User: The target is a DUF306 domain-containing protein from Verrucomicrobiota: MKTLLPLLTCAALALSLTACQTTMPARQFAEPASGWQTKTGQLAYTDGRMSLIGEVLVRYSKGGDFELTFTKAGGITLLSIRQDANFAQAEGPLARGRWSGTTAEAPARLKGWFQLRDKIVNGRRMTSIRHDAGEQSFTLRF

The starting binder is a nanobody, numbered sequentially along its chain: EVQLVESGGGLVQAGGSLRLSCVASGIDLLNSMQAWYRQPPGNERDWVATIRPGPPGYADSVKGRFTVSRDNAKNTLYLQMNSLEPEDTATYYCWDVQPNIWGQGTLVTVSS

Here is the predicted structure of the unmutated complex.
């Protein structure tokens, strides 16, 4: 008479791992709504190695939802940003791919870009904005 | 006088590999940022890869399959494309972002 251990004991251990859900939750940004503002303008950017001039399209809400698209002449997008008060996403050549996270965790190459949100939202009546972040310098004209 | 010239495109079966070249003349690639873009038939140009000092960047759709590199002695930008899929069919362009110069493109067709 062979005694067999029940096979059910191995399945219970799969749920005790420490690696679940500790990585990052997916971030869903608010959909654009009729109350969002739209601004278009020119951006001059430098980071000590290169200078770029291109067009910027900005959409934002008073609650701090924010989109920025930076486009080179000929319509080529260099950077797309989506942001709210705490979280940000960037994509494109200047982002070296796609990045998302809290703005506090942002890599140095993106920090100056994400800081434009507060400058633009708080300066919505201004036609010119200047921002410096380390080696990065931004001049916006709407 | 300033030119970027792509080559190495062609017809390849799915799962295959190609290496694209972009030869620069009249400019030095070292002092700028370069990128590969592609334009699928009937679509806009899409970013593929970027190279500048430091780590290169890749679009999610090509990460792990494509590698961008530069040979400074030959003033040449490369795109190594592995595990090609039919969705990779496009005209591939090299771009020197500053002074905003494009090559003429090279067609890559991936068949099943």
């Amino acid at each position: 008479m062979k005694t067999l251990l029940p096979l059910l004991t191995c399945a219970a251990l799969a749920l005790s791992l420490t690696a679940c859900q500790t990585t990052m939750p997916a971030r869903q940004f608010a959909e654009p709504a009729s109350g969002w503002q739209t601004k278009t303008g020119q951006l001059a950017y430098t980071d000590g190695r290169m200078s770029l001039i291109g067009e910027v399209l900005v959409r934002y809400s008073k609650g701090g939802d924010f989109e920025l698209t930076f486009t080179k002449a000929g319509g080529i997008t260099l950077l797309s940003i989506r942001q709210d008060a705490n979280f940000a996403q960037a994509e494109g050549p200047l982002a070296r791919g796609r990045w998302s996270g809290t703005t506090a965790e942002a890599p140095a190459r993106l920090k100056g870009w994400f800081q434009l949100r507060d400058k633009i939202v708080n300066g919505r009546r201004m036609t010119s904005i200047r921002h410096d972040a380390g080696e990065q310098s931004f001049t916006l004209r709407f | 006088e300033v030119q970027l010239v792509e080559s190495g495109g062609g017809l390849v079966q799915a799962g295959g590999s190609l290496r694209l070249s972009c030869v620069a003349s009249g400019i030095d690639l070292l002092n700028s940022m370069q990128a590969w873009y592609r334009q699928p038939p009937g679509n806009e140009r899409d970013w593929v890869a970027t190279i500048r000092p430091g780590p290169p960047g890749y679009a999610d759709s090509v990460k792990g399959r494509f590698t961008v590199s530069r040979d400074n002695a030959k003033n040449t930008l490369y795109l190594q494309m592995n595990s090609l899929e039919p969705e990779d069919t496009a005209t591939y362009y090299c771009w020197d972002v500053q002074p905003n110069i494009w090559g003429q493109g090279t067609l890559v067709t991936v068949s099943s």

Reply: All structures and effects described here come from computation, not from experiment.

User: What happens to binding in the P56T mutant?

Reply: Binder Pro56, in CDR2, has no lasting contact with the target. Predicted binding goes down, and the mutant cannot be placed reliably. Proline's rigid ring may help shape the loop. The starting design remains the reference, the best so far and the one each change is made on.

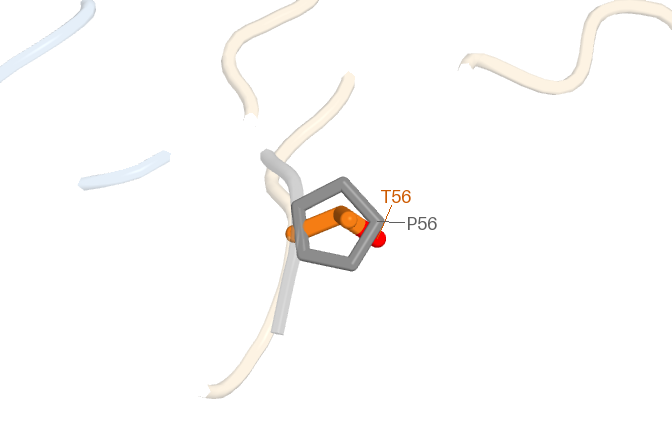
P56T, with the old side chain gray and the new one orange; target residues, blue in close-ups, are too distant to appear here. In every panel, a dashed line is a polar contact in that particular model; some don't hold up in repeat predictions, and the text doesn't count them.

User: Explain how G57D changes binding.

Reply: Gly57, in CDR2, only grazes target Arg96. The change is predicted to erode binding, and no dependable complex emerges. An acid near arginine sounds attractive, but the loop may need glycine's small size or backbone freedom.

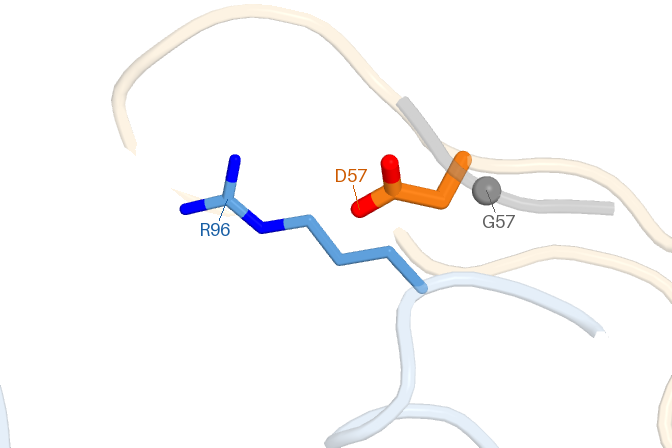
G57D beside target Arg96.

User: Does Y58V leave affinity intact?

Reply: Tyr58, in CDR2, brushes target Arg96 and Gly97. Predicted affinity drops, with no clear binding position. Such faint contacts hardly explain that, so the ring may support the binder's own structure.

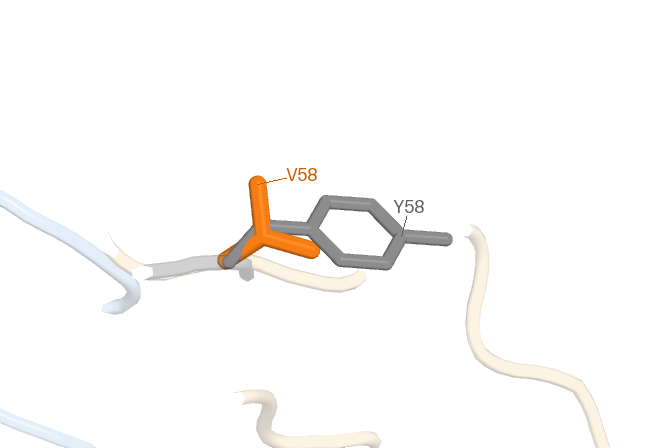
Y58V, with no target residue close enough to show.

User: What happens to binding with Y58E?

Reply: This replaces the same tyrosine at the edge of target Arg96 and Gly97. Binding is expected to go down, and placement is again uncertain. Neither a small hydrophobic residue nor an acid stands in for tyrosine, which suggests its ring matters.

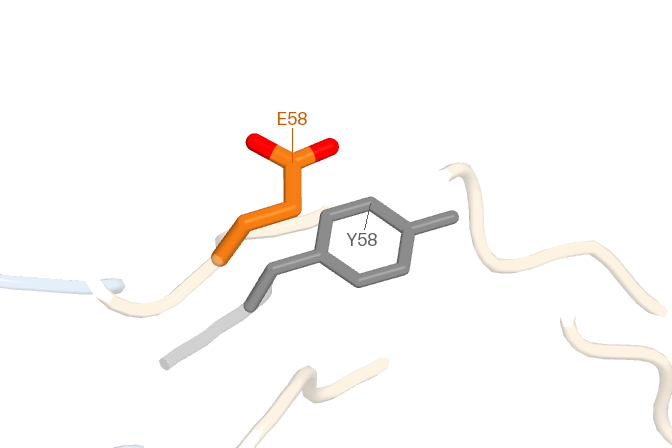
Y58E, with no target residue in range.

User: Briefly, how does T50Y change binding?

Reply: Thr50, in CDR2, rests against target Pro93. The change erodes modelled binding and leaves no trustworthy arrangement. Tyrosine is probably too bulky for the space threonine fills.

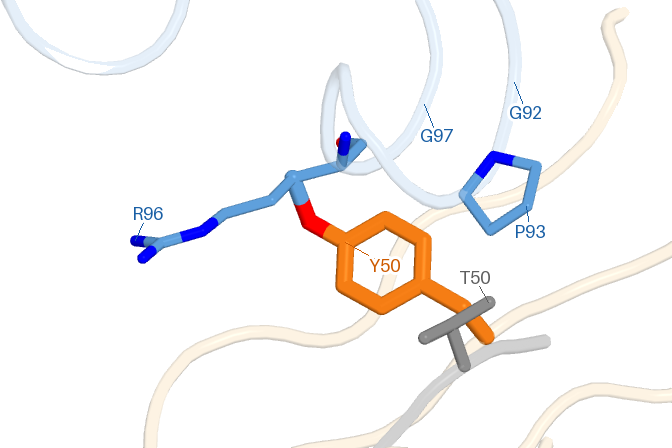
T50Y with target Gly92, Pro93, Arg96 and Gly97.

User: Does M33Q/R52D/P55Q leave affinity intact?

Reply: Met33, in CDR1, lies against target Met50 and Leu94. In CDR2, Arg52 forms a salt bridge with target Asp47 and sits near the like-charged target Arg96, which binder Pro55 skims. Computed affinity drops, and the complex is poorly defined. Losing a hydrophobic contact or facing Asp47 with another acid could be responsible, but the changes cannot be separated.

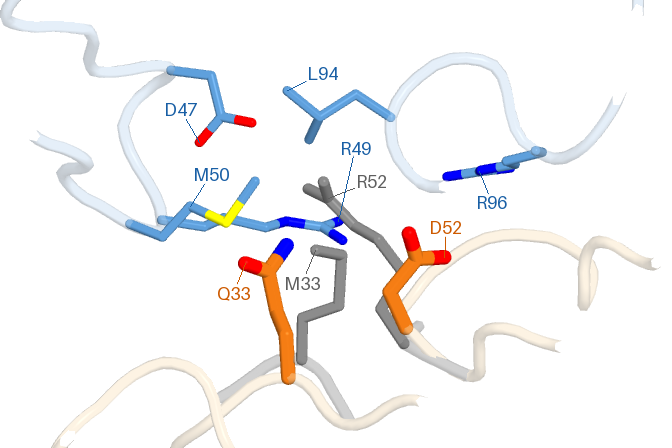
M33Q/R52D overlaid on the reference pose, with target Asp47, Arg49, Met50, Leu94 and Arg96.

User: What happens to binding in the N100F mutant?

Reply: Asn100, in CDR3, sits against target Lys72. Predicted binding falls, with no convincing fit. A large nonpolar ring may suit this spot beside a lysine less well than a small amide does.

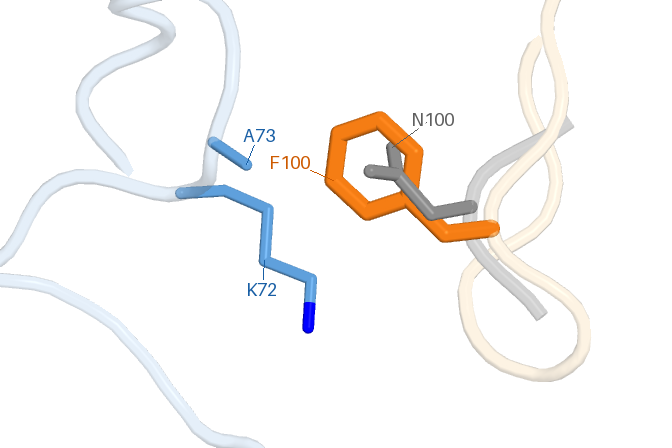
N100F overlaid on the reference pose, with target Lys72 and Ala73.

User: Explain how G57S/Y58N/V97Y changes binding.

Reply: Binder Gly57 and Tyr58 lightly contact target Arg96, with Tyr58 also reaching Gly97. Val97, in CDR3, grazes target Leu52 and Lys72. The combination is predicted to weaken binding and yields no reliable complex. Positions 57 and 58 have already proved sensitive, so the effect of V97Y itself is unknown.

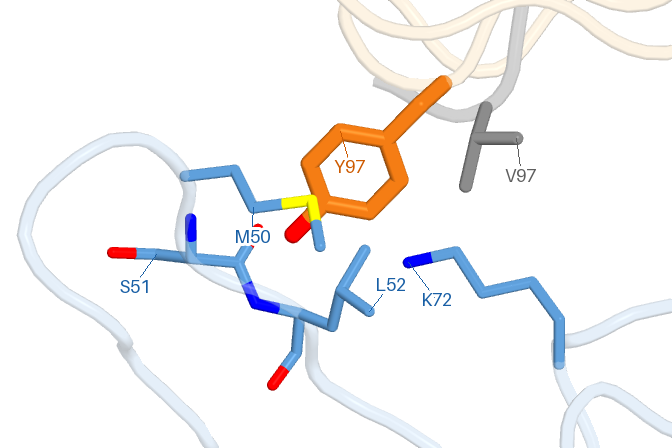
V97Y overlaid on the reference pose, with target Met50, Ser51, Leu52 and Lys72.

User: Does P55D leave affinity intact?

Reply: Pro55, in CDR2, just reaches target Arg96. Predicted affinity actually increases, and this mutant becomes the reference. Asp55 forms a salt bridge with that arginine, so the gain probably comes from turning a marginal contact into a charge pair.

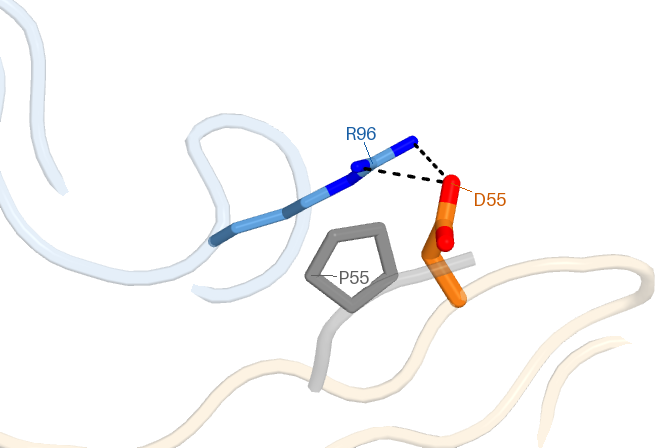
P55D beside target Arg96.

User: What happens to binding when P53S is added?

Reply: Pro53, in CDR2, makes only slight contact with target Arg49 in the reference. Computed binding goes up, so P53S is carried forward with P55D.

Ser53 has no stable contact of its own, but hydrogen bonds appear elsewhere: binder Asn31 to target Arg49, binder Arg52 to the backbone of target Asp47, and binder Gln98 to the backbone of target Ser51. Binder Met33 loses touch with target Met50. Removing the proline may let the loops settle differently.

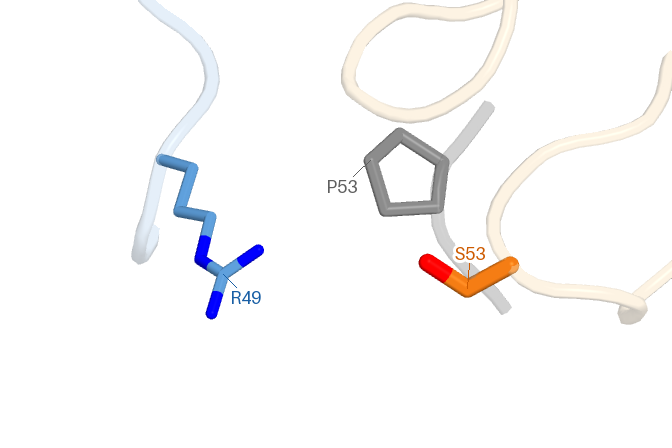
P53S beside target Arg49.

User: How does G54D/D55G/V97I change binding?

Reply: In CDR2, Gly54 has no persistent contact, while Asp55 lies against target Arg96 and now forms salt bridges with it and target Arg109. Val97, in CDR3, touches target Leu52. The combination boosts predicted binding and becomes the reference.

The acid effectively moves one position. Asp54 rests on target Arg49, forms salt bridges with Arg49 and Arg96, and makes a backbone hydrogen bond to Arg96, which Gly55 merely brushes. The larger Ile97 reaches target Leu52, Lys72 and Leu78, and binder Met33 regains target Met50. Binder Arg52 trades its closeness to target Arg96 for contact with the equally positive Arg49, and the recently gained hydrogen bonds from Asn31 and Arg52 disappear. A better placed charge and fuller hydrophobic packing may both help, but neither is tested alone.

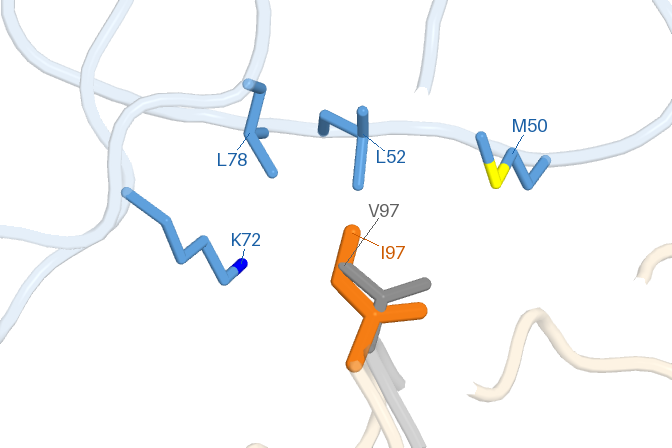
V97I with target Met50, Leu52, Lys72 and Leu78.

User: Does G55P leave affinity intact?

Reply: Gly55, in CDR2, skims target Arg96. Modelled affinity drops, so glycine stays. Pro55 makes a backbone hydrogen bond to Arg96, but binder Asp54 loses its own, and neither Arg52 nor Asp54 still packs against target Arg49. Proline probably restricts how the loop presents the neighboring acid.

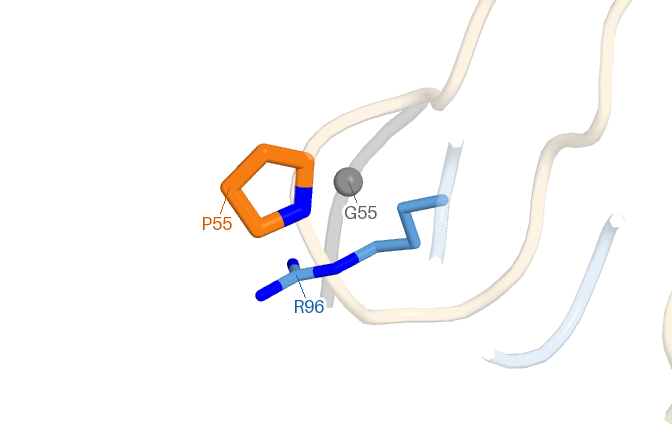
G55P beside target Arg96.

User: What happens to binding in the L29I/R52F/P56T mutant?

Reply: Leu29, in CDR1, has no regular target contact. In CDR2, Arg52 pairs with target Asp47 and lies against target Arg49 and Met50, while Pro56 grazes target Arg96. Binding is predicted to go down, so the reference stands.

Phe52 touches target Met50 and Arg96 but cannot form the salt bridge. Ile29 stays out of contact, and Thr56 remains marginal. Also lost are the hydrogen bond that binder Ser53 makes to target Arg49 in the reference, the backbone bond from Asp54 to target Arg96, and the packing of binder Asp60 against target Arg98. The missing salt bridge is a plausible cause, though P56T was also unfavorable alone.

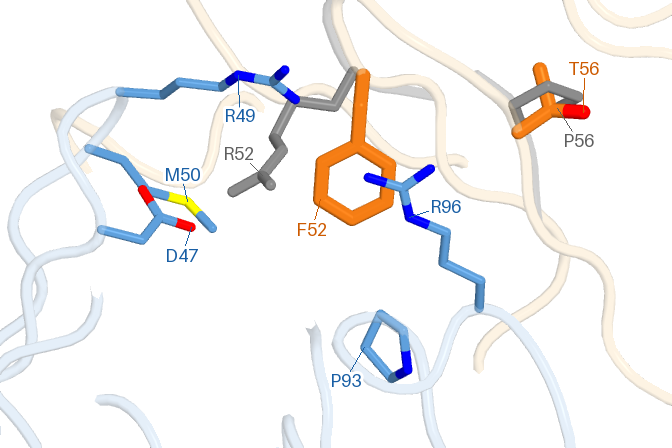
R52F/P56T with target Asp47, Arg49, Met50, Pro93 and Arg96.

User: Explain briefly how D28T changes binding.

Reply: Asp28, in CDR1, makes no consistent contact with the target. The change leaves predicted binding about as is, and it is not kept. Thr28 makes no lasting contact either. Binder Asp54 loses its salt bridge with target Arg96, and the contacts do not explain why that has so little effect.

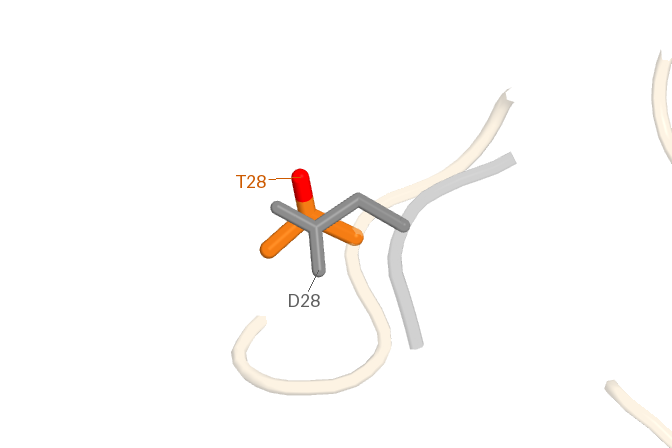
D28T, with no target residue near enough to draw.

User: Does M33L leave affinity intact?

Reply: Met33, in CDR1, nestles against target Met50 and Leu94. Expected affinity drops, so methionine stays. Leu33 only brushes target Met50, Pro93 and Leu94. Binder Tyr37 and Trp47 lose their packing against target Ile76 and Gly92 respectively, although the charge of binder Arg52 is no longer close to target Arg49. Branched leucine probably lacks the reach and flexibility to fill this patch.

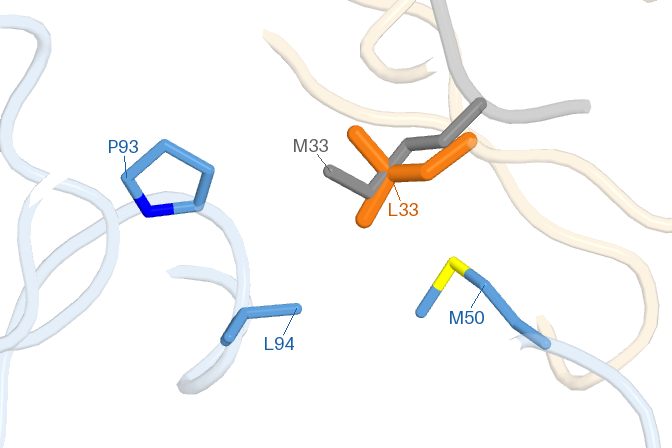
M33L with target Met50, Pro93 and Leu94.

User: Which design is best overall?

Reply: It carries P53S/G54D/P55G/V97I relative to the start. It is predicted to bind far better, with moderate confidence in the modelled interface.

Its sequence is: EVQLVESGGGLVQAGGSLRLSCVASGIDLLNSMQAWYRQPPGNERDWVATIRSDGPGYADSVKGRFTVSRDNAKNTLYLQMNSLEPEDTATYYCWDIQPNIWGQGTLVTVSS

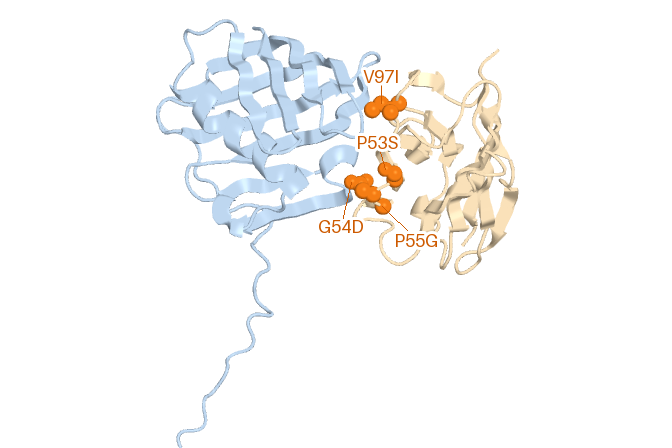
The final complex, with the target pale blue, the binder pale orange and side chains that differ from the start as orange spheres.

User: What does this target want from a binder?

Reply: The predictions favor an acid in CDR2 facing target Arg49 and Arg96. The best arrangement has Asp54 between Ser53 and Gly55, with binder Arg52 kept for target Asp47.

They also favor hydrophobic side chains with enough reach: Met33 against target Met50 and Leu94, and Ile97, tested only in combination, against target Leu52, Lys72 and Leu78. The binder's aromatic Tyr37, Trp95 and Trp102 cover target Ile76, and Trp47 covers target Gly92, Pro93 and Gly97, though none of these aromatics is varied. Small polar residues suit binder position 50, against target Pro93, and position 100, against target Lys72 and Ala73.

The predictions argue against bulky rings at binder positions 50 and 100, leucine at 33, proline at 53 or 55, and the replacements tried for Pro56, Gly57 and Tyr58, which seem to matter despite scarcely touching the target.